# Side-chain changes in a minibinder against a Streptomyces STAS domain-containing protein

The target was a STAS domain-containing protein from Streptomyces.

Target sequence: MGSVPRPRTPGKDDHAGVPPQRSRGVLGDQYALENTWVIAAHGDIDMQNLGPLRMALEETAASHPVTVLDTSGVTFADSTFLNLLLRAHQSTSLRIAAPSEPVRRLLEITGADRVLSLYPSVAQAGRD

Starting binder sequence: SLEYAFVRRLYGSRARTEEEALRVIEEFAAEYRKQGPSDDEFFDALIMMAEVVAEYMRELRAQ

Predicted starting complex, target first:
């Protein structure tokens, strides 16, 4: 059965002129990369604003064998984000890309870096 | 059970913030790792601890 059409490369934005409100949510751009679906997350993530990101992860788990979560823009994360990552890992092959310092610290402090798949970049997460 | 032990640790800590609760996870996880769990066992413990903290924080707000 046919492949999805080849996605646009990272760093090229087909959505030029999209309303400026994207900066207010923690759910960023989504796109196909190689044989994966990339979801970007950014900003201060907590229980109050996690919902759209949770929904995107759940939808992707249902439709793609591999999810890349780009966490380079995450400026705050707590146990709620940890729980989200662990549950997403149960649901699909989750690759965590380019962890920001807050994300890296959360994972190292809890030891979750032993059981989650971390990649230094989105490009590397897409190729694995 | 591991869950019972963590619940007692967290509630006994009297943590009031996510940062304080995260520190309880850090300490408990480090102790549990010394027991030599498998990766699957450790993963399950992390899931349990994160969920227990979520419930604890909800209960704090209700007090």

All structures and shifts in binding described here are computational predictions, with none measured experimentally.

## Charged positions on helices 2 and 3

The first candidate, E51Q in binder helix 3, was predicted to weaken binding. E51 had formed a salt bridge with target R87, whereas glutamine only rested against that arginine. The two side chains are nearly the same size, so the missing negative charge was the likely cause. A new salt bridge between binder D39 and target R114 did not make up the difference, and the starting design remained the incumbent, the best design so far.

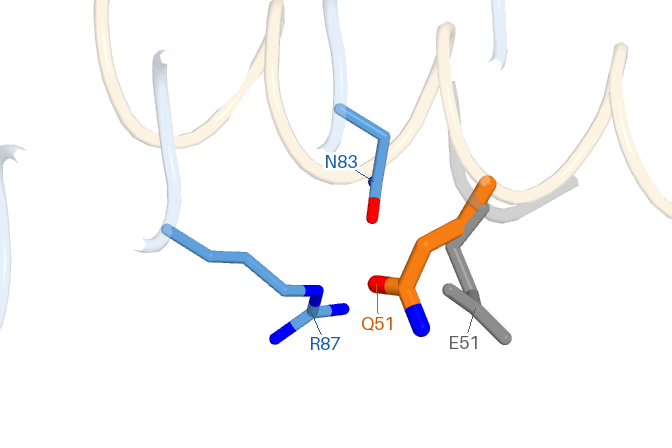
E51Q beside target N83 and R87, with the old side chain in gray, the new one in orange and target residues in blue. In every panel, a dashed line is a polar contact in that particular model; only those that persist from model to model count as bonds in the text.

E26G, in helix 2, gave a large predicted gain and became the incumbent. The glutamate had lain against target I109, while glycine only grazed I109 and T110. Around it, binder E19 reached target I109 and binder L22 reached T110. On helix 3, F42 shifted from target G111 to V115, and L46 lost touch with target T110. Glycine usually costs a helix some stability, which suggests that the glutamate had been a poor fit. It may have crowded the target helix or held a charge against a nonpolar surface.

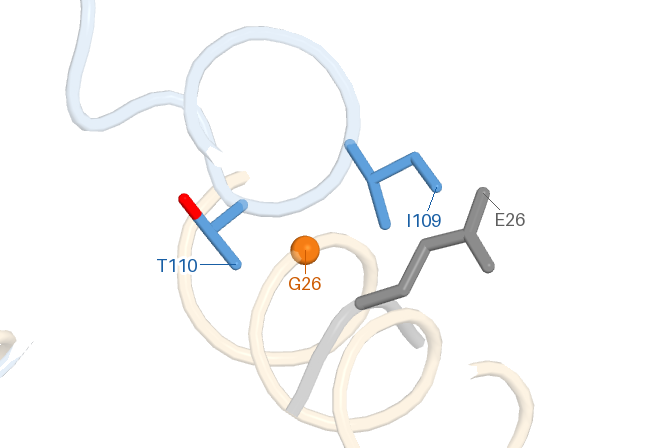
E26G with target I109 and T110.

E18G, earlier in helix 2, left predicted affinity about the same. E18 had hydrogen-bonded to both the side chain and backbone of target S79, but it also sat against the like charge of target D78. Glycine gave up the bonds and the repulsion together, and these effects may have cancelled. Binder L22 also picked up contacts with target D78 and L82. The change was not kept.

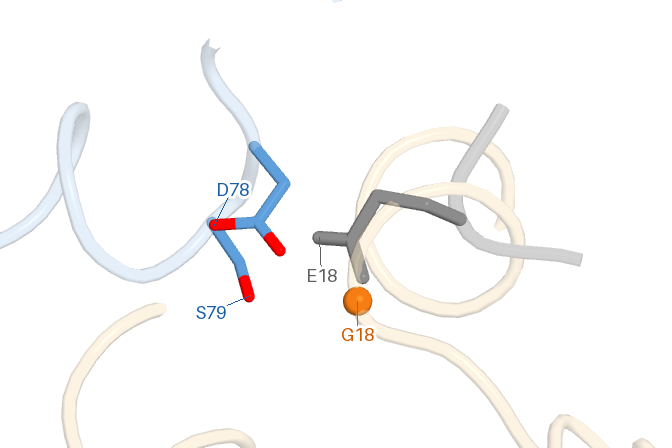
E18G with target D78 and S79.

## The middle of helix 3

With A50L, predicted affinity was far lower, and the incumbent stood. The alanine had fitted against target L82 and N83. Leucine kept those neighbours and added S79, but the binder residues on either side lost ground: I47 gave up a backbone hydrogen bond to target N83 and its contact with Q90, and V53 came away from target S79. The larger side chain probably acted as a wedge between closely spaced helices.

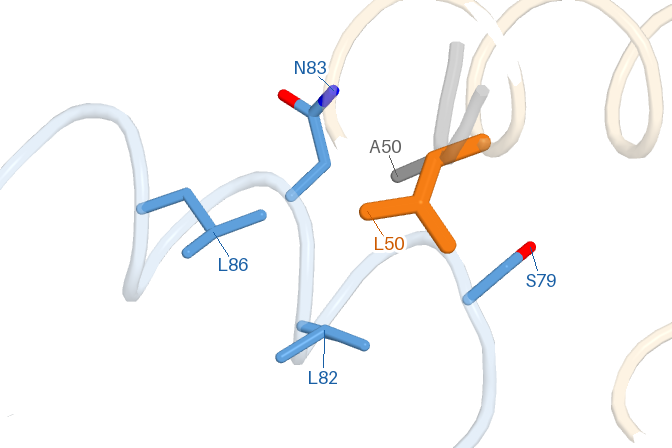
A50L among target S79, L82, N83 and L86.

One helical turn along, V53N brought a predicted loss and was dropped. Valine had rested against target S79, and asparagine hydrogen-bonded to it instead. Meanwhile, binder E18 lost its bond to the S79 backbone, and binder L22 no longer touched that serine. An amide has to shed water to enter an interface, and the new bond may not have repaid that cost along with the disturbed contacts.

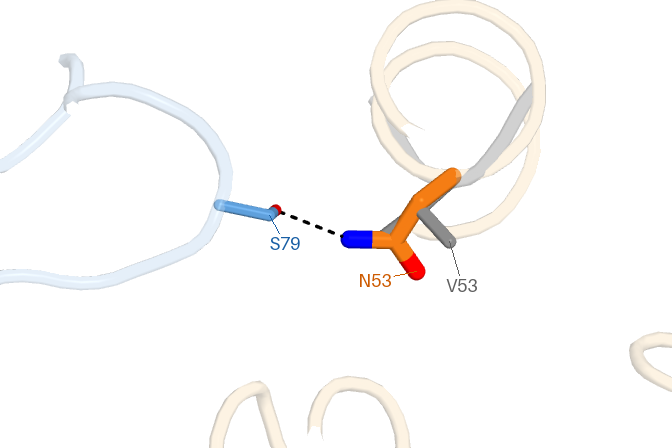
V53N beside target S79, with the old binder superimposed on the new pose.

A50S was predicted to strengthen binding, and it joined E26G in the incumbent. Serine preserved alanine's contacts with target L82 and N83 and added a hydrogen bond to N83, although the backbone bond from binder I47 to N83 disappeared. Taken with the leucine result, this suggested a tight site with room for a hydroxyl that had a partner waiting, but too little for a bulky hydrophobic group.

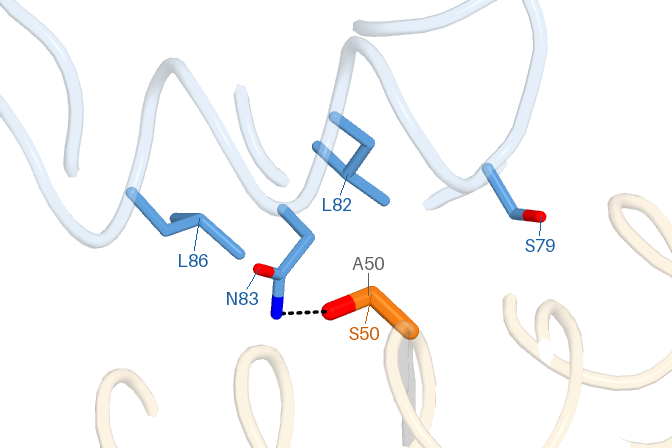
A50S among target S79, L82, N83 and L86.

I47Y lowered predicted affinity, so isoleucine stayed. It had spanned target L86, R87 and Q90, whereas tyrosine touched only L86 and R87. Next door, binder L46 lost target L86 while gaining T110. A compact, branched aliphatic side chain seemed to follow this face of the target helix better than a long, flat ring.

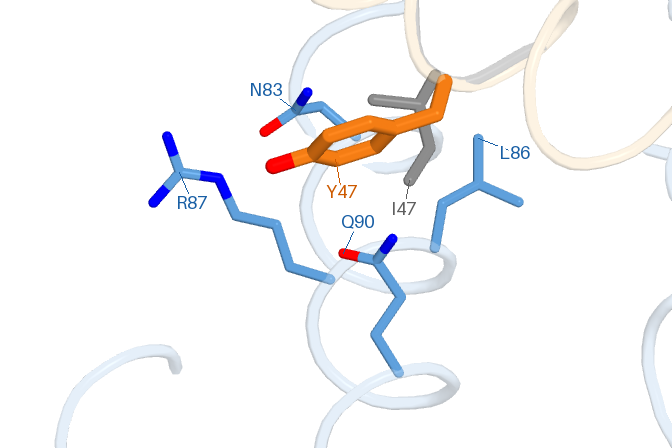
I47Y with target N83, L86, R87 and Q90.

## Helix 2 and the loop before it

The candidate carrying G26K showed a large predicted loss and was discarded. Where glycine had scarcely reached target I109 and T110, lysine lay against I109, much as the original glutamate had. Both a negative and a positive side chain had now fared much worse than glycine, so the sign of the charge was unlikely to be the issue. Bulk, or the cost of placing any charge against I109, would explain both results.

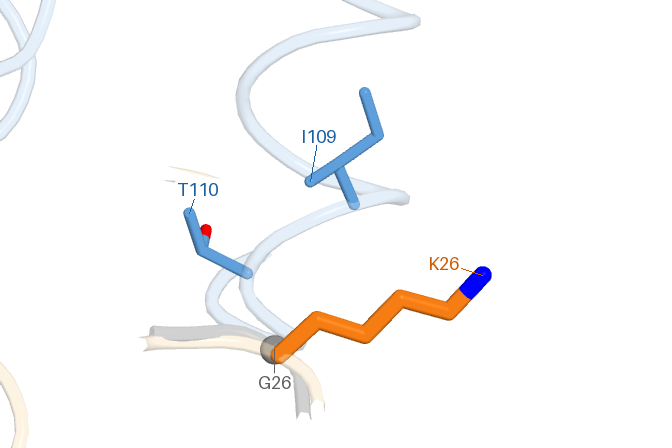
G26K with target I109 and T110.

E18T made no appreciable difference to predicted binding and was not adopted. Threonine sat against target F76 and D78, without glutamate's charge conflict at D78 or its hydrogen bonds to S79. The target serine gained a backbone hydrogen bond with binder A54 instead. As with glycine, favorable and unfavorable interactions appeared to have been removed together.

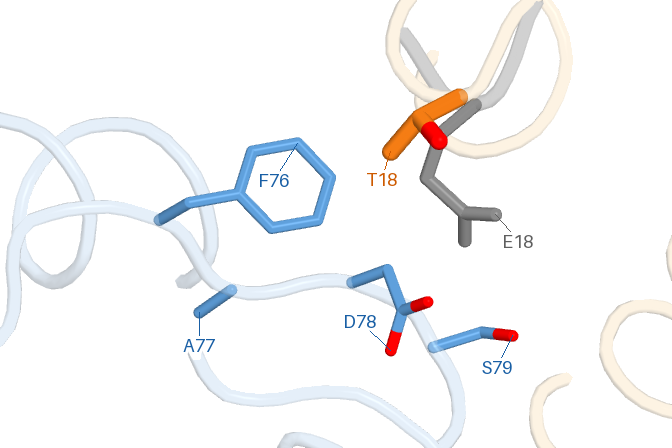
E18T with target F76, A77, D78 and S79.

For E18V, predicted affinity was also level with the incumbent, which stayed in place. Valine resembles threonine in shape but has a methyl in place of the hydroxyl. It made the same exchange, losing the bonds to target S79 and settling against F76 and D78. The site showed no evident preference between the polar and nonpolar versions of this shape.

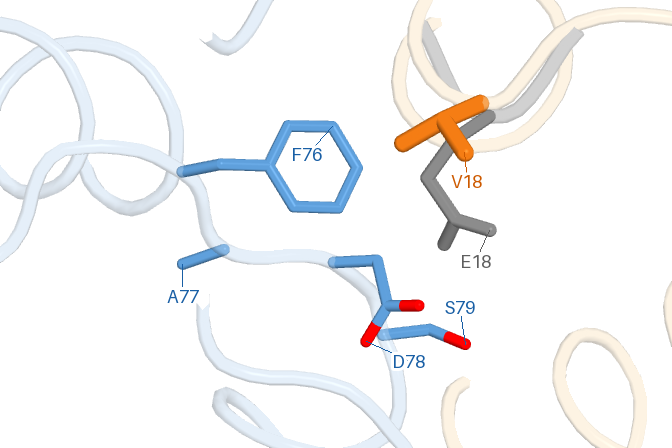
E18V with target F76, A77, D78 and S79.

R33N, toward the other end of helix 2, was predicted to be neutral and was set aside. R33 had touched target R114, putting two positive charges close together, and the shorter asparagine hardly reached it. Relief from repulsion may have been offset by lost contact, or water may already have screened the two flexible arginines.

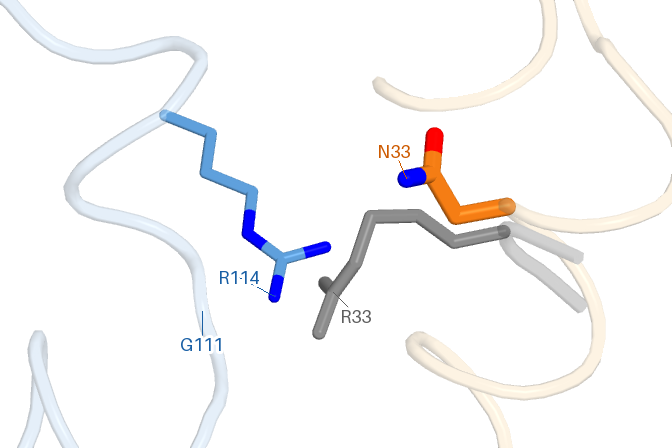
R33N with target G111 and R114.

A15P, in the loop before helix 2, produced neither a predicted gain nor a loss. Neither alanine nor proline made a lasting contact with the target. Proline can stiffen a loop, but any such effect did not show in the outcome, and the incumbent kept its alanine.

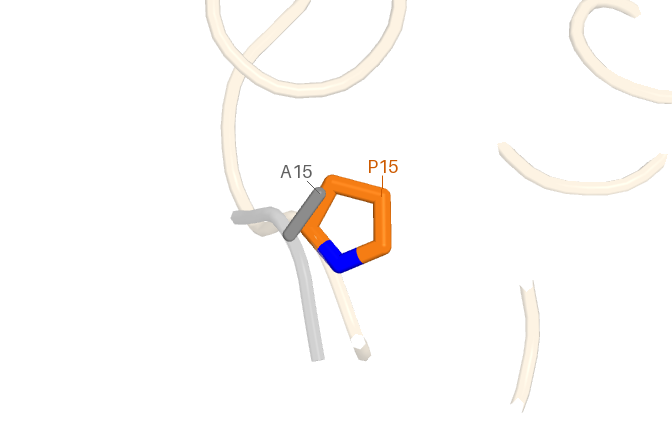
A15P, with no target residue near enough to be drawn.

## Toward the ends of helix 3

R58H left predicted binding essentially unchanged. The arginine, late in helix 3, had reached target M47, while histidine found no consistent partner. That outlying contact apparently contributed little, and the change was not carried forward.

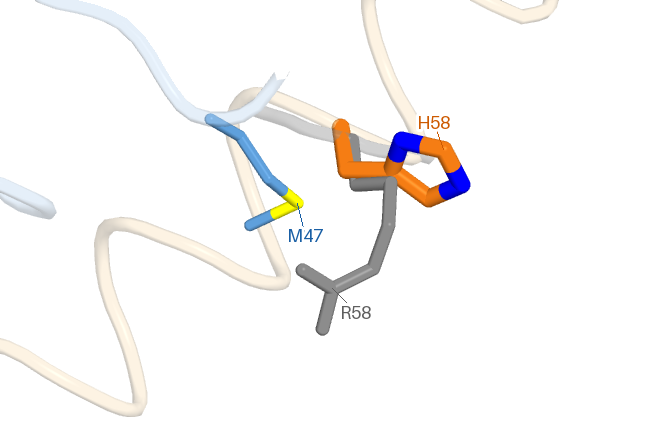
R58H with target M47.

With A54L, predicted affinity again held steady, and the incumbent was retained. Alanine had only brushed target S79 and T80, whereas leucine made fuller contact with T80 and N83. At the same time, binder I47 lost target Q90. Position 54 seemed to have the room for leucine that position 50 lacked, but filling it brought no net benefit.

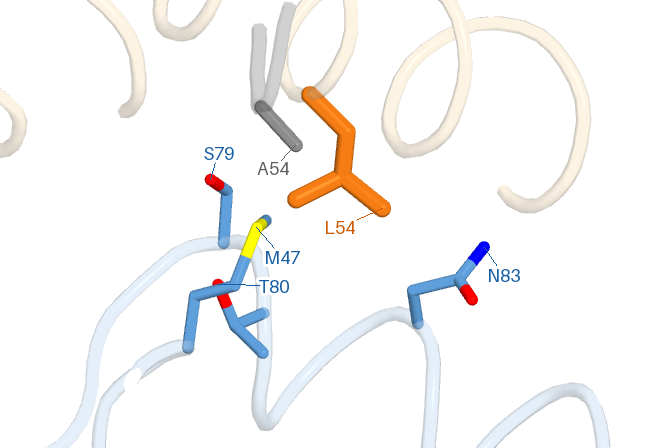
A54L with target M47, S79, T80 and N83.

F43V, early in helix 3, raised predicted affinity and entered the incumbent alongside E26G and A50S. Phenylalanine had touched target L86, H89, Q90 and V115, and valine kept all but L86. Binder D44 now hydrogen-bonded to target Q90, and binder A54 made a backbone hydrogen bond to target S79. The smaller hydrophobic residue may have let helix 3 seat better along its length, which would account for new bonds both nearby and several turns away.

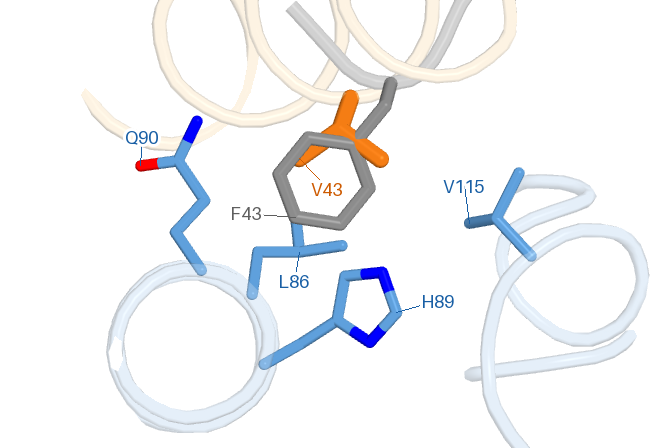
F43V among target L86, H89, Q90 and V115.

## The N-terminal end of helix 2

E19I had no clear effect on predicted binding and was not kept. The glutamate had touched target I109, but isoleucine did not take over that contact and only skimmed R105. The backbone bond between binder A54 and target S79 was also lost. The added hydrophobic surface apparently found little to cover.

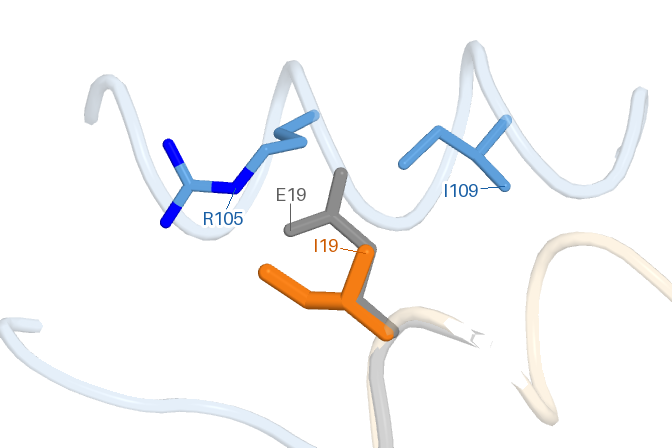
E19I with target R105 and I109.

E18H came out about even with the incumbent in predicted affinity and did not replace it. Histidine lay against target F76 and D78, removing the pairing of negative charges but also glutamate's hydrogen bonds to S79. Binder A54 lost its backbone bond to that serine too. A ring thus did about as well here as the small branched residues had.

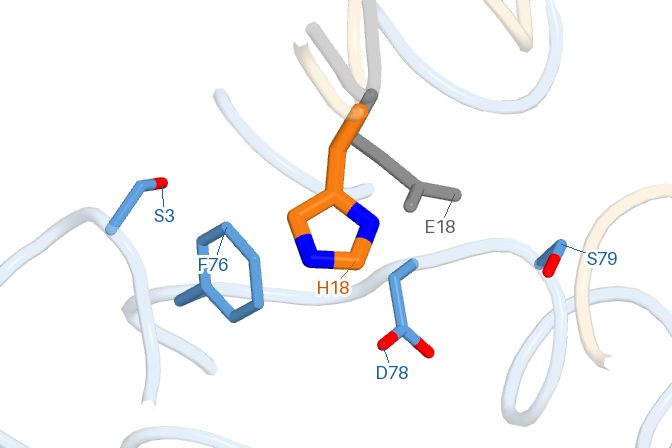
E18H with target S3, F76, D78 and S79.

E18R was likewise predicted to leave binding about where it was, so glutamate remained. Arginine touched target F76 and turned the repulsion from D78 into a salt bridge. It also gave up the bonds to target S79, while binder L22 lost S79 and binder S50 lost target L82. A salt bridge to a loop residue may have been worth no more than the interactions it displaced, in keeping with the indifference this position had shown to every other change.

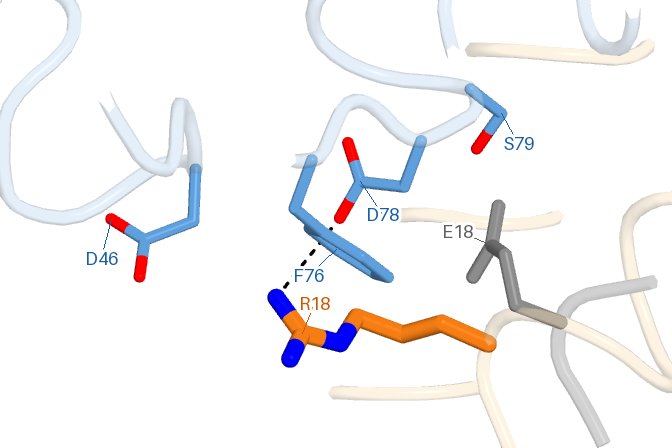
E18R with target D46, F76, D78 and S79.

## The interface as a whole

The best design combined E26G+F43V+A50S. Its predicted affinity was far higher than that of the starting binder, and its interface was modelled with confidence.

Final binder sequence: SLEYAFVRRLYGSRARTEEEALRVIGEFAAEYRKQGPSDDEFVDALIMMSEVVAEYMRELRAQ

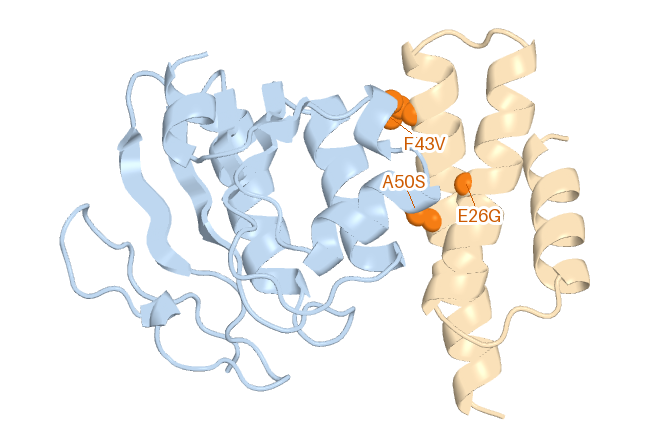
The whole final complex, with the target in pale blue, the binder in pale orange and the side chains that differ from the start as orange spheres.

Two binder helices carried the interface. Helix 3 ran along the target's S79 to Q90 helix, with F42, V43 and L46 also reaching target A112 or V115. Helix 2 covered target L106, I109 and T110 through E19, L22, R23 and I25. The roles of binder L22, R23, I25, F42, D44 and L46 rested on modelled contacts alone, since those positions were never varied.

The predictions favored small residues where the helices met: glycine at binder position 26, opposite target I109 and T110, and serine at 50, bonding to target N83. They favored compact, branched hydrophobic residues at 43, 47 and 53, and a negative charge at 51 to pair with target R87. Binder positions 15, 18, 19, 33, 54 and 58 tolerated the changes tried without rewarding them. The choices to avoid, on these predictions, were a long charged side chain at 26, a bulky one at 50, aromatic rings at 43 and 47, and a neutral amide at 51 or 53.